# Side-chain fit at a minibinder interface with a DinB-like protein

The target is a DinB-like domain-containing protein from Anaerolineae, and the sequence used may represent just one domain. Its site is mostly helical surface, bordered by loops.

Target sequence: MNSFAEQQLPLLDMTLALRHELMPTLTDEDLAFQIAGNPTLGGILKQFAETEQQYADSFVTAKHDWSLTLEPELATSVEALKARYAQTEQAFKDKLSSLSEEDVANRIIDREHMQIPVSTQFHIYREAFLIYSAKIVVYLRAMGKEVPEQLTMWIG

Starting sequence of the 89-residue minibinder: SDYFELFKELVDVSFNDNVKPIVWGLRTFYREGFLTREEAASLAKRLLEKYRGDDPRLENVFAIVNFLAELQDPKYYSLALKVYDEIYP

Folding the sequences together gives this model.
């Protein structure tokens, strides 16, 4: 494990706990909820998994594949989402941890419109995680559901 | 309301470090009935326009947009999601 992953992955685990707290509160029926002009809640949660997989893969391939999609059942099944999140979380940790110190220091990730170091790619994903969480809070409020306390603490 | 103009001045003279207290004030006065939904939304949008491009930590944008979502009006849910899409397309 490189020193960047050793320092950063424990902090990432704290943010992952937000999604772990959220998922048990949802039902498959909840996933169909839609705000006009936007995806369903299930669609947002599927995009969340796809984004995590895209970032995870990019550490190894040095390219962010914006076209990656995952199984369609994720948009309609809480159990499928939870199982897939366990896989994408592990993939993210394993792939970041697999990099040598030289790879972390020198690898440039091609995002098509910009090229950035590994550390910047990781920090952009941390922001993306919080933005997905913030969008989900909007959906929960629109549905009249209670927002889990940890999400309220992070998103406000 | 009497408080609308007060908060408008607070927003205009605000800076990054005092945005979250201003949002808490808006929330409190809205919940107590001293600001209407429309007044509270107008003030939150004014804050958002001031800081949406100048908030590298996103803390102020999150606070403002979450308050807009608390107003429980479909147009503010759509606005909240649009702002988040602009930050992370």
């Amino acid at each position: 494990m490189n020193s960047f992953a050793e320092q950063q992955l424990p902090l990432l685990d704290m943010t992952l706990a937000l999604r772990h707290e959220l998922m048990p509160t949802l039902t498959d029926e909840d996933l169909a909820f839609q705000i006009a002009g936007n995806p369903t809640l299930g669609g947002i949660l599927k995009q969340f998994a796809e984004t995590e997989q895209q970032y995870a893969d990019s550490f190894v391939t040095a390219k962010h594949d914006w076209s990656l999609t995952l199984e369609p059942e994720l948009a309609t099944s809480v159990e499928a989402l939870k199982a897939r999140y366990a896989q994408t979380e592990q993939a993210f940790k394993d792939k970041l941890s697999s990099l040598s110190e030289e790879d972390v220091a020198n690898r440039i990730i091609d995002r098509e419109h910009m090229q950035i170091p590994v550390s910047t790619q990781f920090h952009i994903y941390r922001e993306a995680f919080l933005i997905y969480s913030a969008k989900i809070v909007v959906y929960l409020r629109a549905m009249g559901k209670e927002v889990p306390e940890q999400l309220t603490m992070w998103i406000g | 309301s009497d408080y609308f103009e007060l908060f408008k001045e607070l927003v205009d003279v605000s800076f990054n470090d005092n945005v979250k207290p201003i949002v808490w004030g808006l929330r409190t006065f809205y919940r107590e009935g001293f600001l209407t939904r429309e007044e509270a939304a107008s003030l939150a949008k004014r804050l958002l326009e001031k800081y949406r491009g100048d908030d590298p930590r996103l803390e102020n944008v999150f606070a403002i947009v979450n308050f807009l979502a608390e107003l429980q009006d479909p147009k503010y849910y759509s606005l909240a999601l649009k702002v988040y899409d602009e930050i992370y397309p």

All the complexes here were modeled, so every structure and binding outcome is a prediction rather than a measurement.

The site combines a hydrophobic stretch (Leu130, Ile131, Ala134, Val138) with the positively charged Lys135 and Arg141, and a loop bearing Ile35 and Asn38. The starting binder met it mainly through helices 4 and 5. Each step was compared with the working design, the best one found up to that point.

## Step 1: A41V/D54N/Y77E/L81F

A41V/D54N/Y77E/L81F was likely a setback, and no reliable bound pose emerged. The binder's Ala41 and Asp54 had made no consistent target contact, but its Tyr77 and Leu81, both in helix 5, had rested against the target's Ile35 and Val138. Putting a charge and a larger ring there may have spoiled the fit, although no single substitution could be blamed.

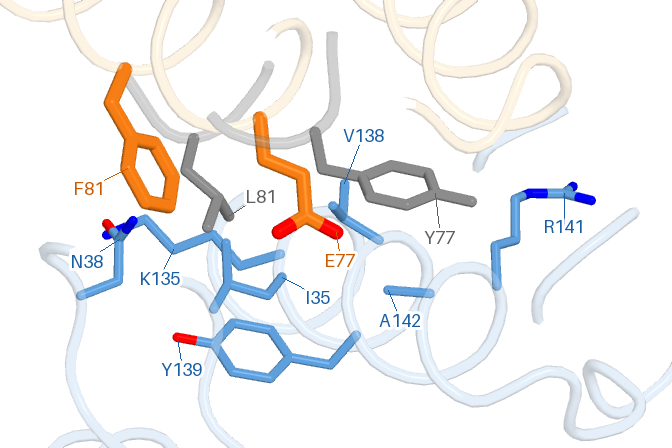
L81F and Y77E, laid onto the earlier pose near target Ile35, Val138 and Ala142, with old side chains gray, new ones orange and target residues blue. Here and below, any dashes link polar atoms that lie close in one sampled model; the discussion ignores those that don't recur across predictions.

## Step 2: L81H

L81H was predicted to weaken binding greatly. Leu81 had nestled among the target's Ile35, Asn38, Lys135, Val138 and Tyr139, whereas the histidine variant could not be placed with confidence. A flat, polar imidazole probably suited this largely nonpolar recess poorly.

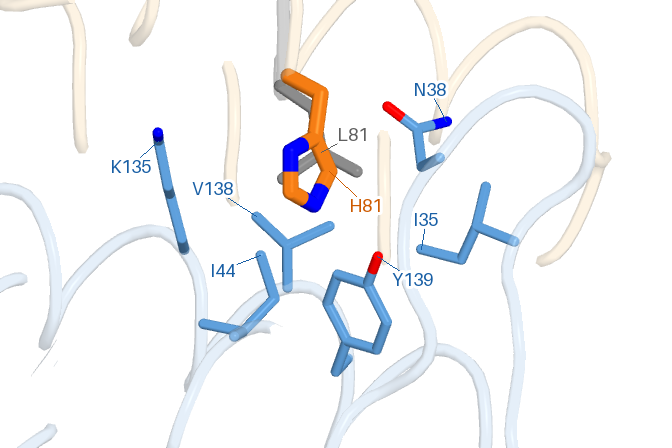
L81H with target Ile35, Asn38, Lys135, Val138 and Tyr139.

## Step 3: F4L/N66D/L81F/D85L

In the model, the F4L/N66D/L81F/D85L variant performed worse than the working design and found no dependable pose. The binder's Phe4 had no steady contact to lose. Its Asn66, in helix 4, had hydrogen-bonded to the target's Arg141 and Gly156 backbone, and its Asp85, in helix 5, had formed a salt bridge with Lys135. Aspartate lacks asparagine's side-chain donor and leucine cannot pair with a charge, so either could have contributed, as could the ring at 81.

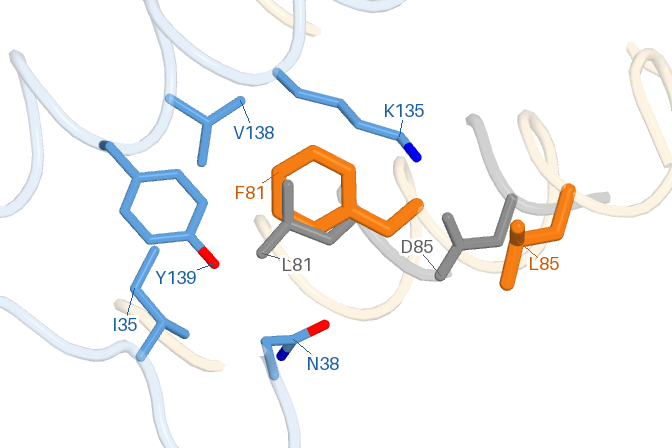
L81F and D85L, superimposed on the earlier pose beside target Ile35, Lys135 and Val138.

## Step 4: Y84Q

Given Y84Q, the model expected diminished binding, and the binder's placement again became uncertain. Tyr84, in helix 5, had lain across the target's Ile131, Ala134 and Lys135. A slim, polar glutamine presumably could not replace the broad face of the ring.

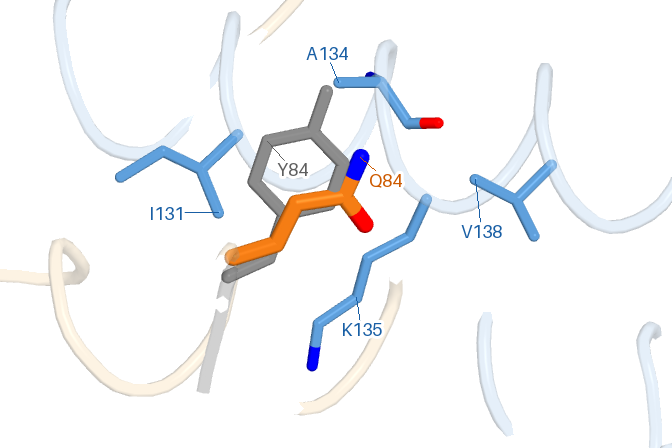
Y84Q with target Ile131, Ala134, Lys135 and Val138.

## Step 5: I87V

As a result of I87V, predicted affinity increased sharply. Ile87, at the end of helix 5, had pressed against the target's Ile131, which valine only grazed. Elsewhere, the binder's Leu58 reached Glu127, its Tyr77 exchanged Ile35 for Arg141, and its Tyr84 exchanged Ile131 for Val138. Removing a methyl group may have let the helices settle more comfortably, though the contacts alone did not explain so large a gain. I87V was carried forward.

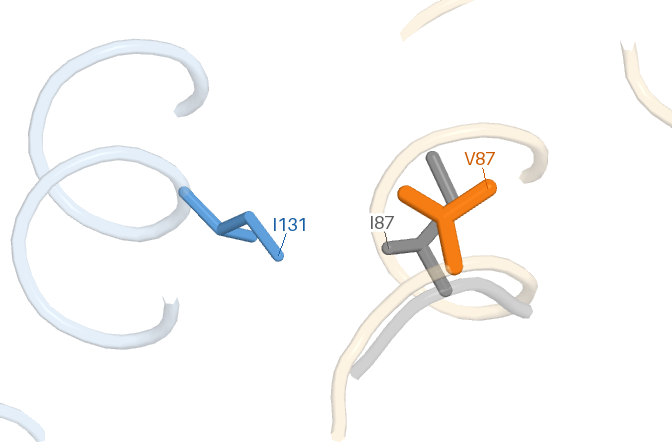
I87V beside target Ile131.

## Step 6: A80L

With A80L in place, the modeled binder engaged the target better than the working design did. Both alanine and leucine at this helix 5 position touched the target's Val138, but the larger side chain probably covered it more fully. The binder's Ala69 also gained contact with Arg141, its Gln72 hydrogen-bonded to that residue's backbone, and its Tyr77 shifted from Arg141 back to Ile35. A80L was kept.

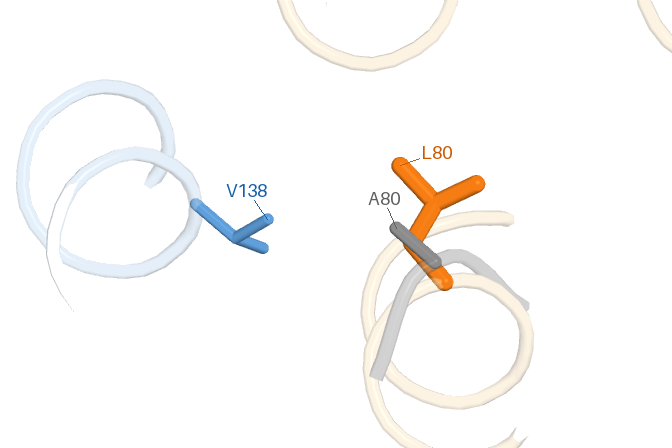
A80L beside target Val138.

## Step 7: F15N/F29A/E49D/Y77F

F15N/F29A/E49D/Y77F was likely an improvement. Binder positions 15, 29 and 49 made no consistent target contact before or after. At 77, phenylalanine retained the target's Ile35 and Ala142 and traded Val138 for Arg141. Dropping the hydroxyl may have suited these mostly nonpolar neighbors, but the other substitutions could have acted through the binder's fold, so the credit belonged to the set. All four entered the working design.

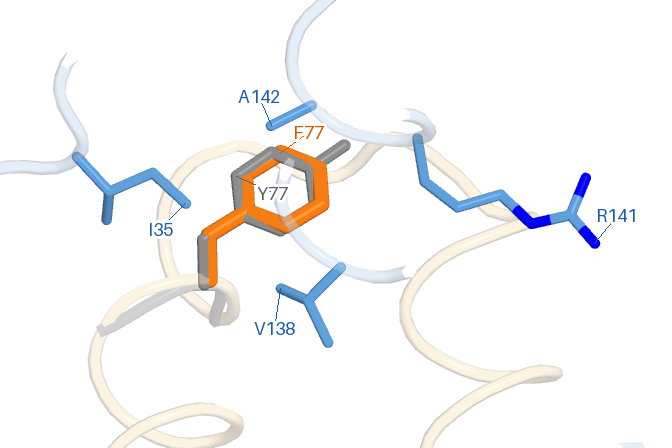
Y77F with target Ile35, Val138, Arg141 and Ala142.

## Step 8: Q72S

Q72S weakened computed binding considerably. From the loop between helices 4 and 5, Gln72 had hydrogen-bonded to the backbone of the target's Arg141, and serine was apparently too short to do so. The binder's Asn66 and Ala69 found new hydrogen bonds, but its Leu58 lost Glu127 and its Phe62 lost Leu130 and Ala134. Glutamine's reach may therefore have helped to position all of helix 4.

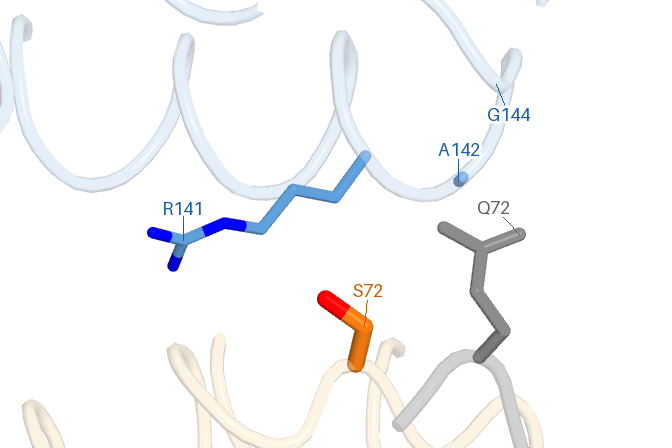
Q72S near target Arg141, Ala142 and Gly144.

## Step 9: F77L

The F77L variant was predicted to perform far worse than the working design. Leucine still met the target's Ile35 and Ala142 but no longer reached Arg141. Being hydrophobic was evidently not enough, perhaps because a ring spanned the distance and offered the arginine a flat surface.

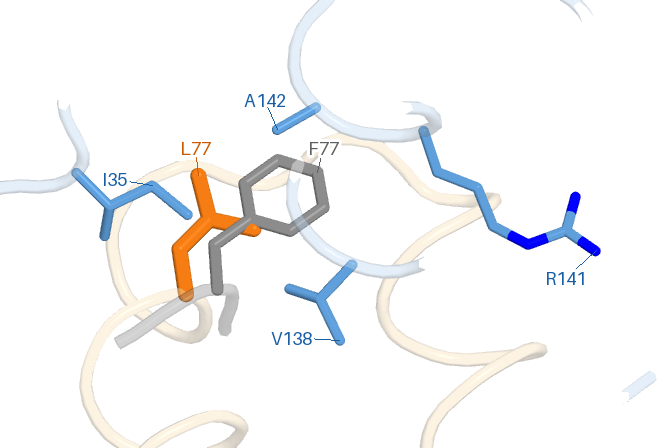
F77L with target Ile35, Val138, Arg141 and Ala142.

## Step 10: D85Y

For D85Y, the model expected much poorer binding. Tyrosine leaned against the target's Lys135 but gave up the salt bridge, probably leaving that charge less well compensated. The binder's tail also rearranged: Tyr88 left Tyr132 for Glu127 and the Ile124 backbone, while Pro89 came away from Ile124 and Ala128.

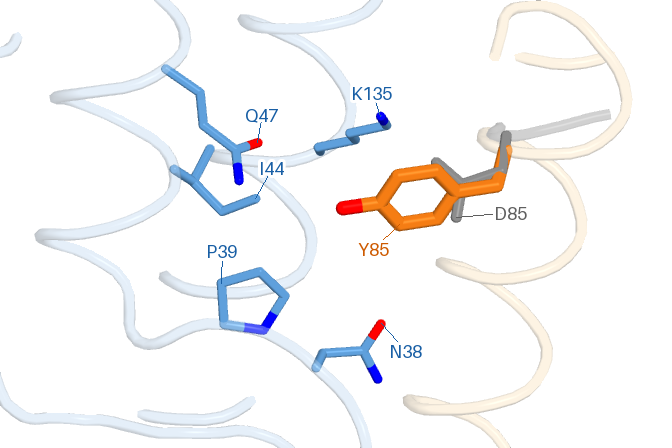
D85Y with target Lys135, Asn38, Pro39 and Ile44.

## Step 11: L58Y/E70D/Y88N/P89L

Following L58Y/E70D/Y88N/P89L, computed affinity fell steeply. In helix 4, Tyr58 gained a hydrogen bond to the target's Glu127 but lost Ile131, and the shorter Asp70 failed to keep glutamate's salt bridge with Arg141. In the tail, Asn88 lacked the contact with Tyr132, and Leu89 traded packing against Ile124 and Ala128 for a backbone hydrogen bond to Arg111. The binder's Asn66 also lost its hydrogen bonds. The new interactions apparently did not repay the losses, though the share of each substitution was unknown.

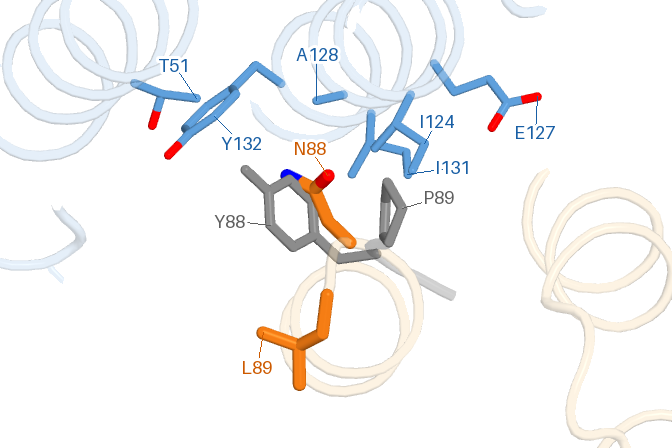
Y88N and P89L near target Ile124, Ala128, Ile131 and Tyr132.

## Step 12: S78W

With S78W in place, predicted engagement was far worse than in the working design, with no trustworthy pose. Ser78, in helix 5, had been hydrogen-bonded to the backbone of the target's Ala36. Tryptophan removed that hydroxyl and was probably too bulky to sit so close to the loop.

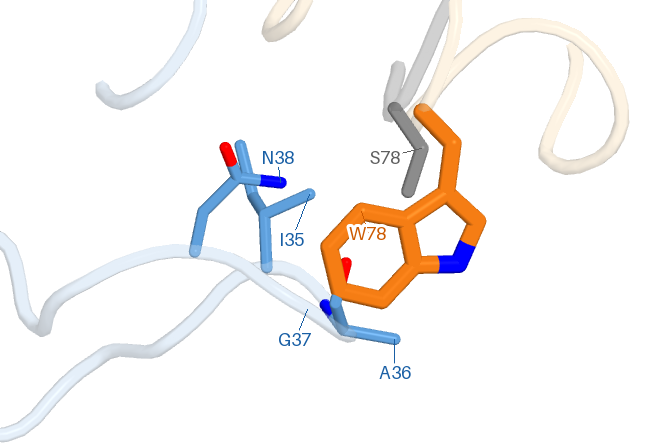
S78W, laid onto the earlier pose beside target Ile35, Ala36, Gly37 and Asn38.

## Step 13: Y84W

Y84W was likely a major setback. Tryptophan kept the target's Ile131, Ala134 and Lys135 but lost Val138. In helix 4, Asn66 lost its hydrogen bonds to Arg141 and Gly156, and Glu70 no longer packed against Arg141, suggesting that the larger ring displaced its neighbors. Taken with Y84Q, this pointed to a preference for a ring of tyrosine's size.

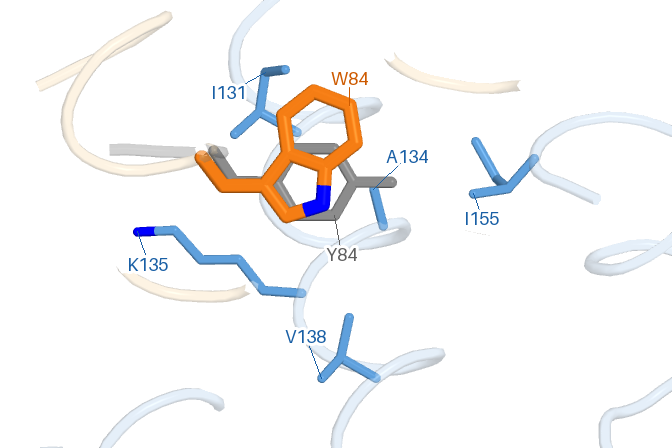
Y84W with target Ile131, Ala134, Lys135, Val138 and Ile155.

## Step 14: L81F

L81F, this time alone, weakened predicted binding substantially. Phenylalanine gave up the target's Ile35 and Val138 and reached toward Pro39 and Ile44. The binder's Asn66 also lost its bond to Arg141, and its Pro89 left Ile124 and Ala128. Since polar and nonpolar rings both fared badly here, the recess probably favored leucine's branched shape.

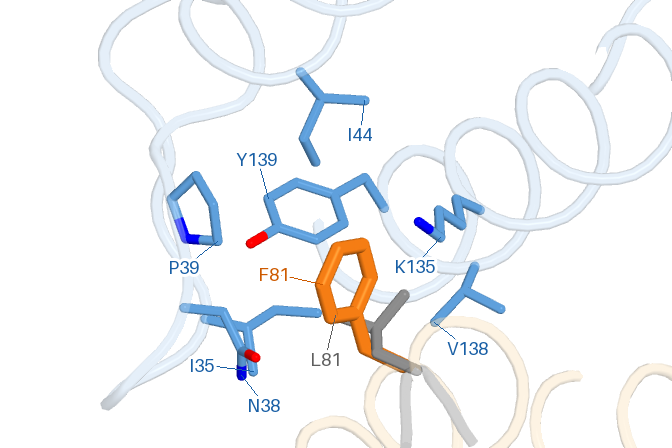
L81F with target Ile35, Pro39, Ile44, Val138 and Tyr139.

## Step 15: F62T

The modeled F62T variant performed much worse than the working design. Phe62, in helix 4, had covered the target's Leu130, Ile131, Ala134 and Ile155, whereas threonine offered only a hydrogen bond to the Ile155 backbone. The binder's Asn66 and Glu70 lost their polar links to Arg141 too. The ring probably both buried the hydrophobic patch and steadied the helix.

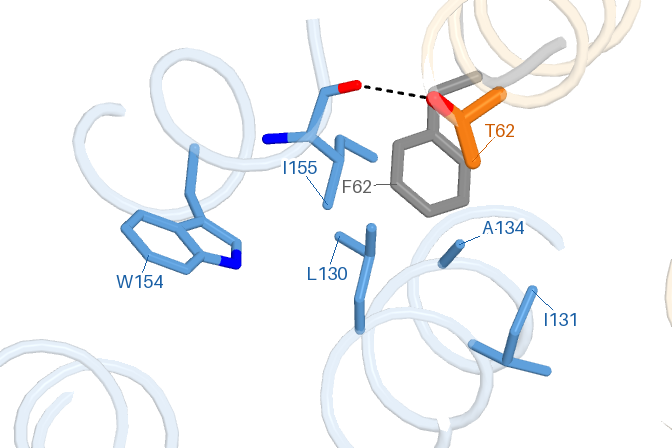
F62T with target Leu130, Ile131, Ala134, Trp154 and Ile155.

## The final design

The best design overall came from step 7 and carried F15N/F29A/E49D/Y77F/A80L/I87V. Its interface was confidently modeled, and its predicted binding was far better than that of the starting design.

Final sequence: SDYFELFKELVDVSNNDNVKPIVWGLRTAYREGFLTREEAASLAKRLLDKYRGDDPRLENVFAIVNFLAELQDPKYFSLLLKVYDEVYP

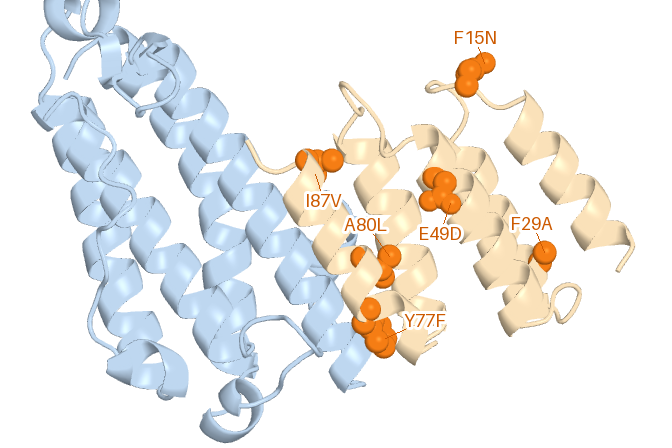
The whole final complex, with the target pale blue, the binder pale orange and side chains that differ from the start as orange spheres.

## What this target wants from a binder

The predictions favored a closely fitted hydrophobic center. On the binder, that meant Phe62 over the target's Leu130 and Ile131, Tyr84 across Ala134 and Lys135, Leu81 between Ile35 and Tyr139, and a ring at 77 spanning Ile35 and Arg141. Leucine was preferred to alanine at 80, against Val138, while the smaller valine was preferred to isoleucine at 87, beside Ile131.

Around this center, the models favored polar side chains of the right charge and reach: Asp85 for the target's Lys135, Gln72 for the Arg141 backbone and a small Ser78 for the Ala36 backbone. The binder's Asn66 and Glu70 also held Arg141, and its Leu58, Tyr88 and Pro89 covered the far end of the site, although these were changed only in combinations.

The predictions argued against rings at 81, extra bulk at 78 or 84, smaller side chains at 62, 72, 77 or 84, and loss of the acid at 85. A new hydrogen bond was not enough to rescue variants that gave up established packing.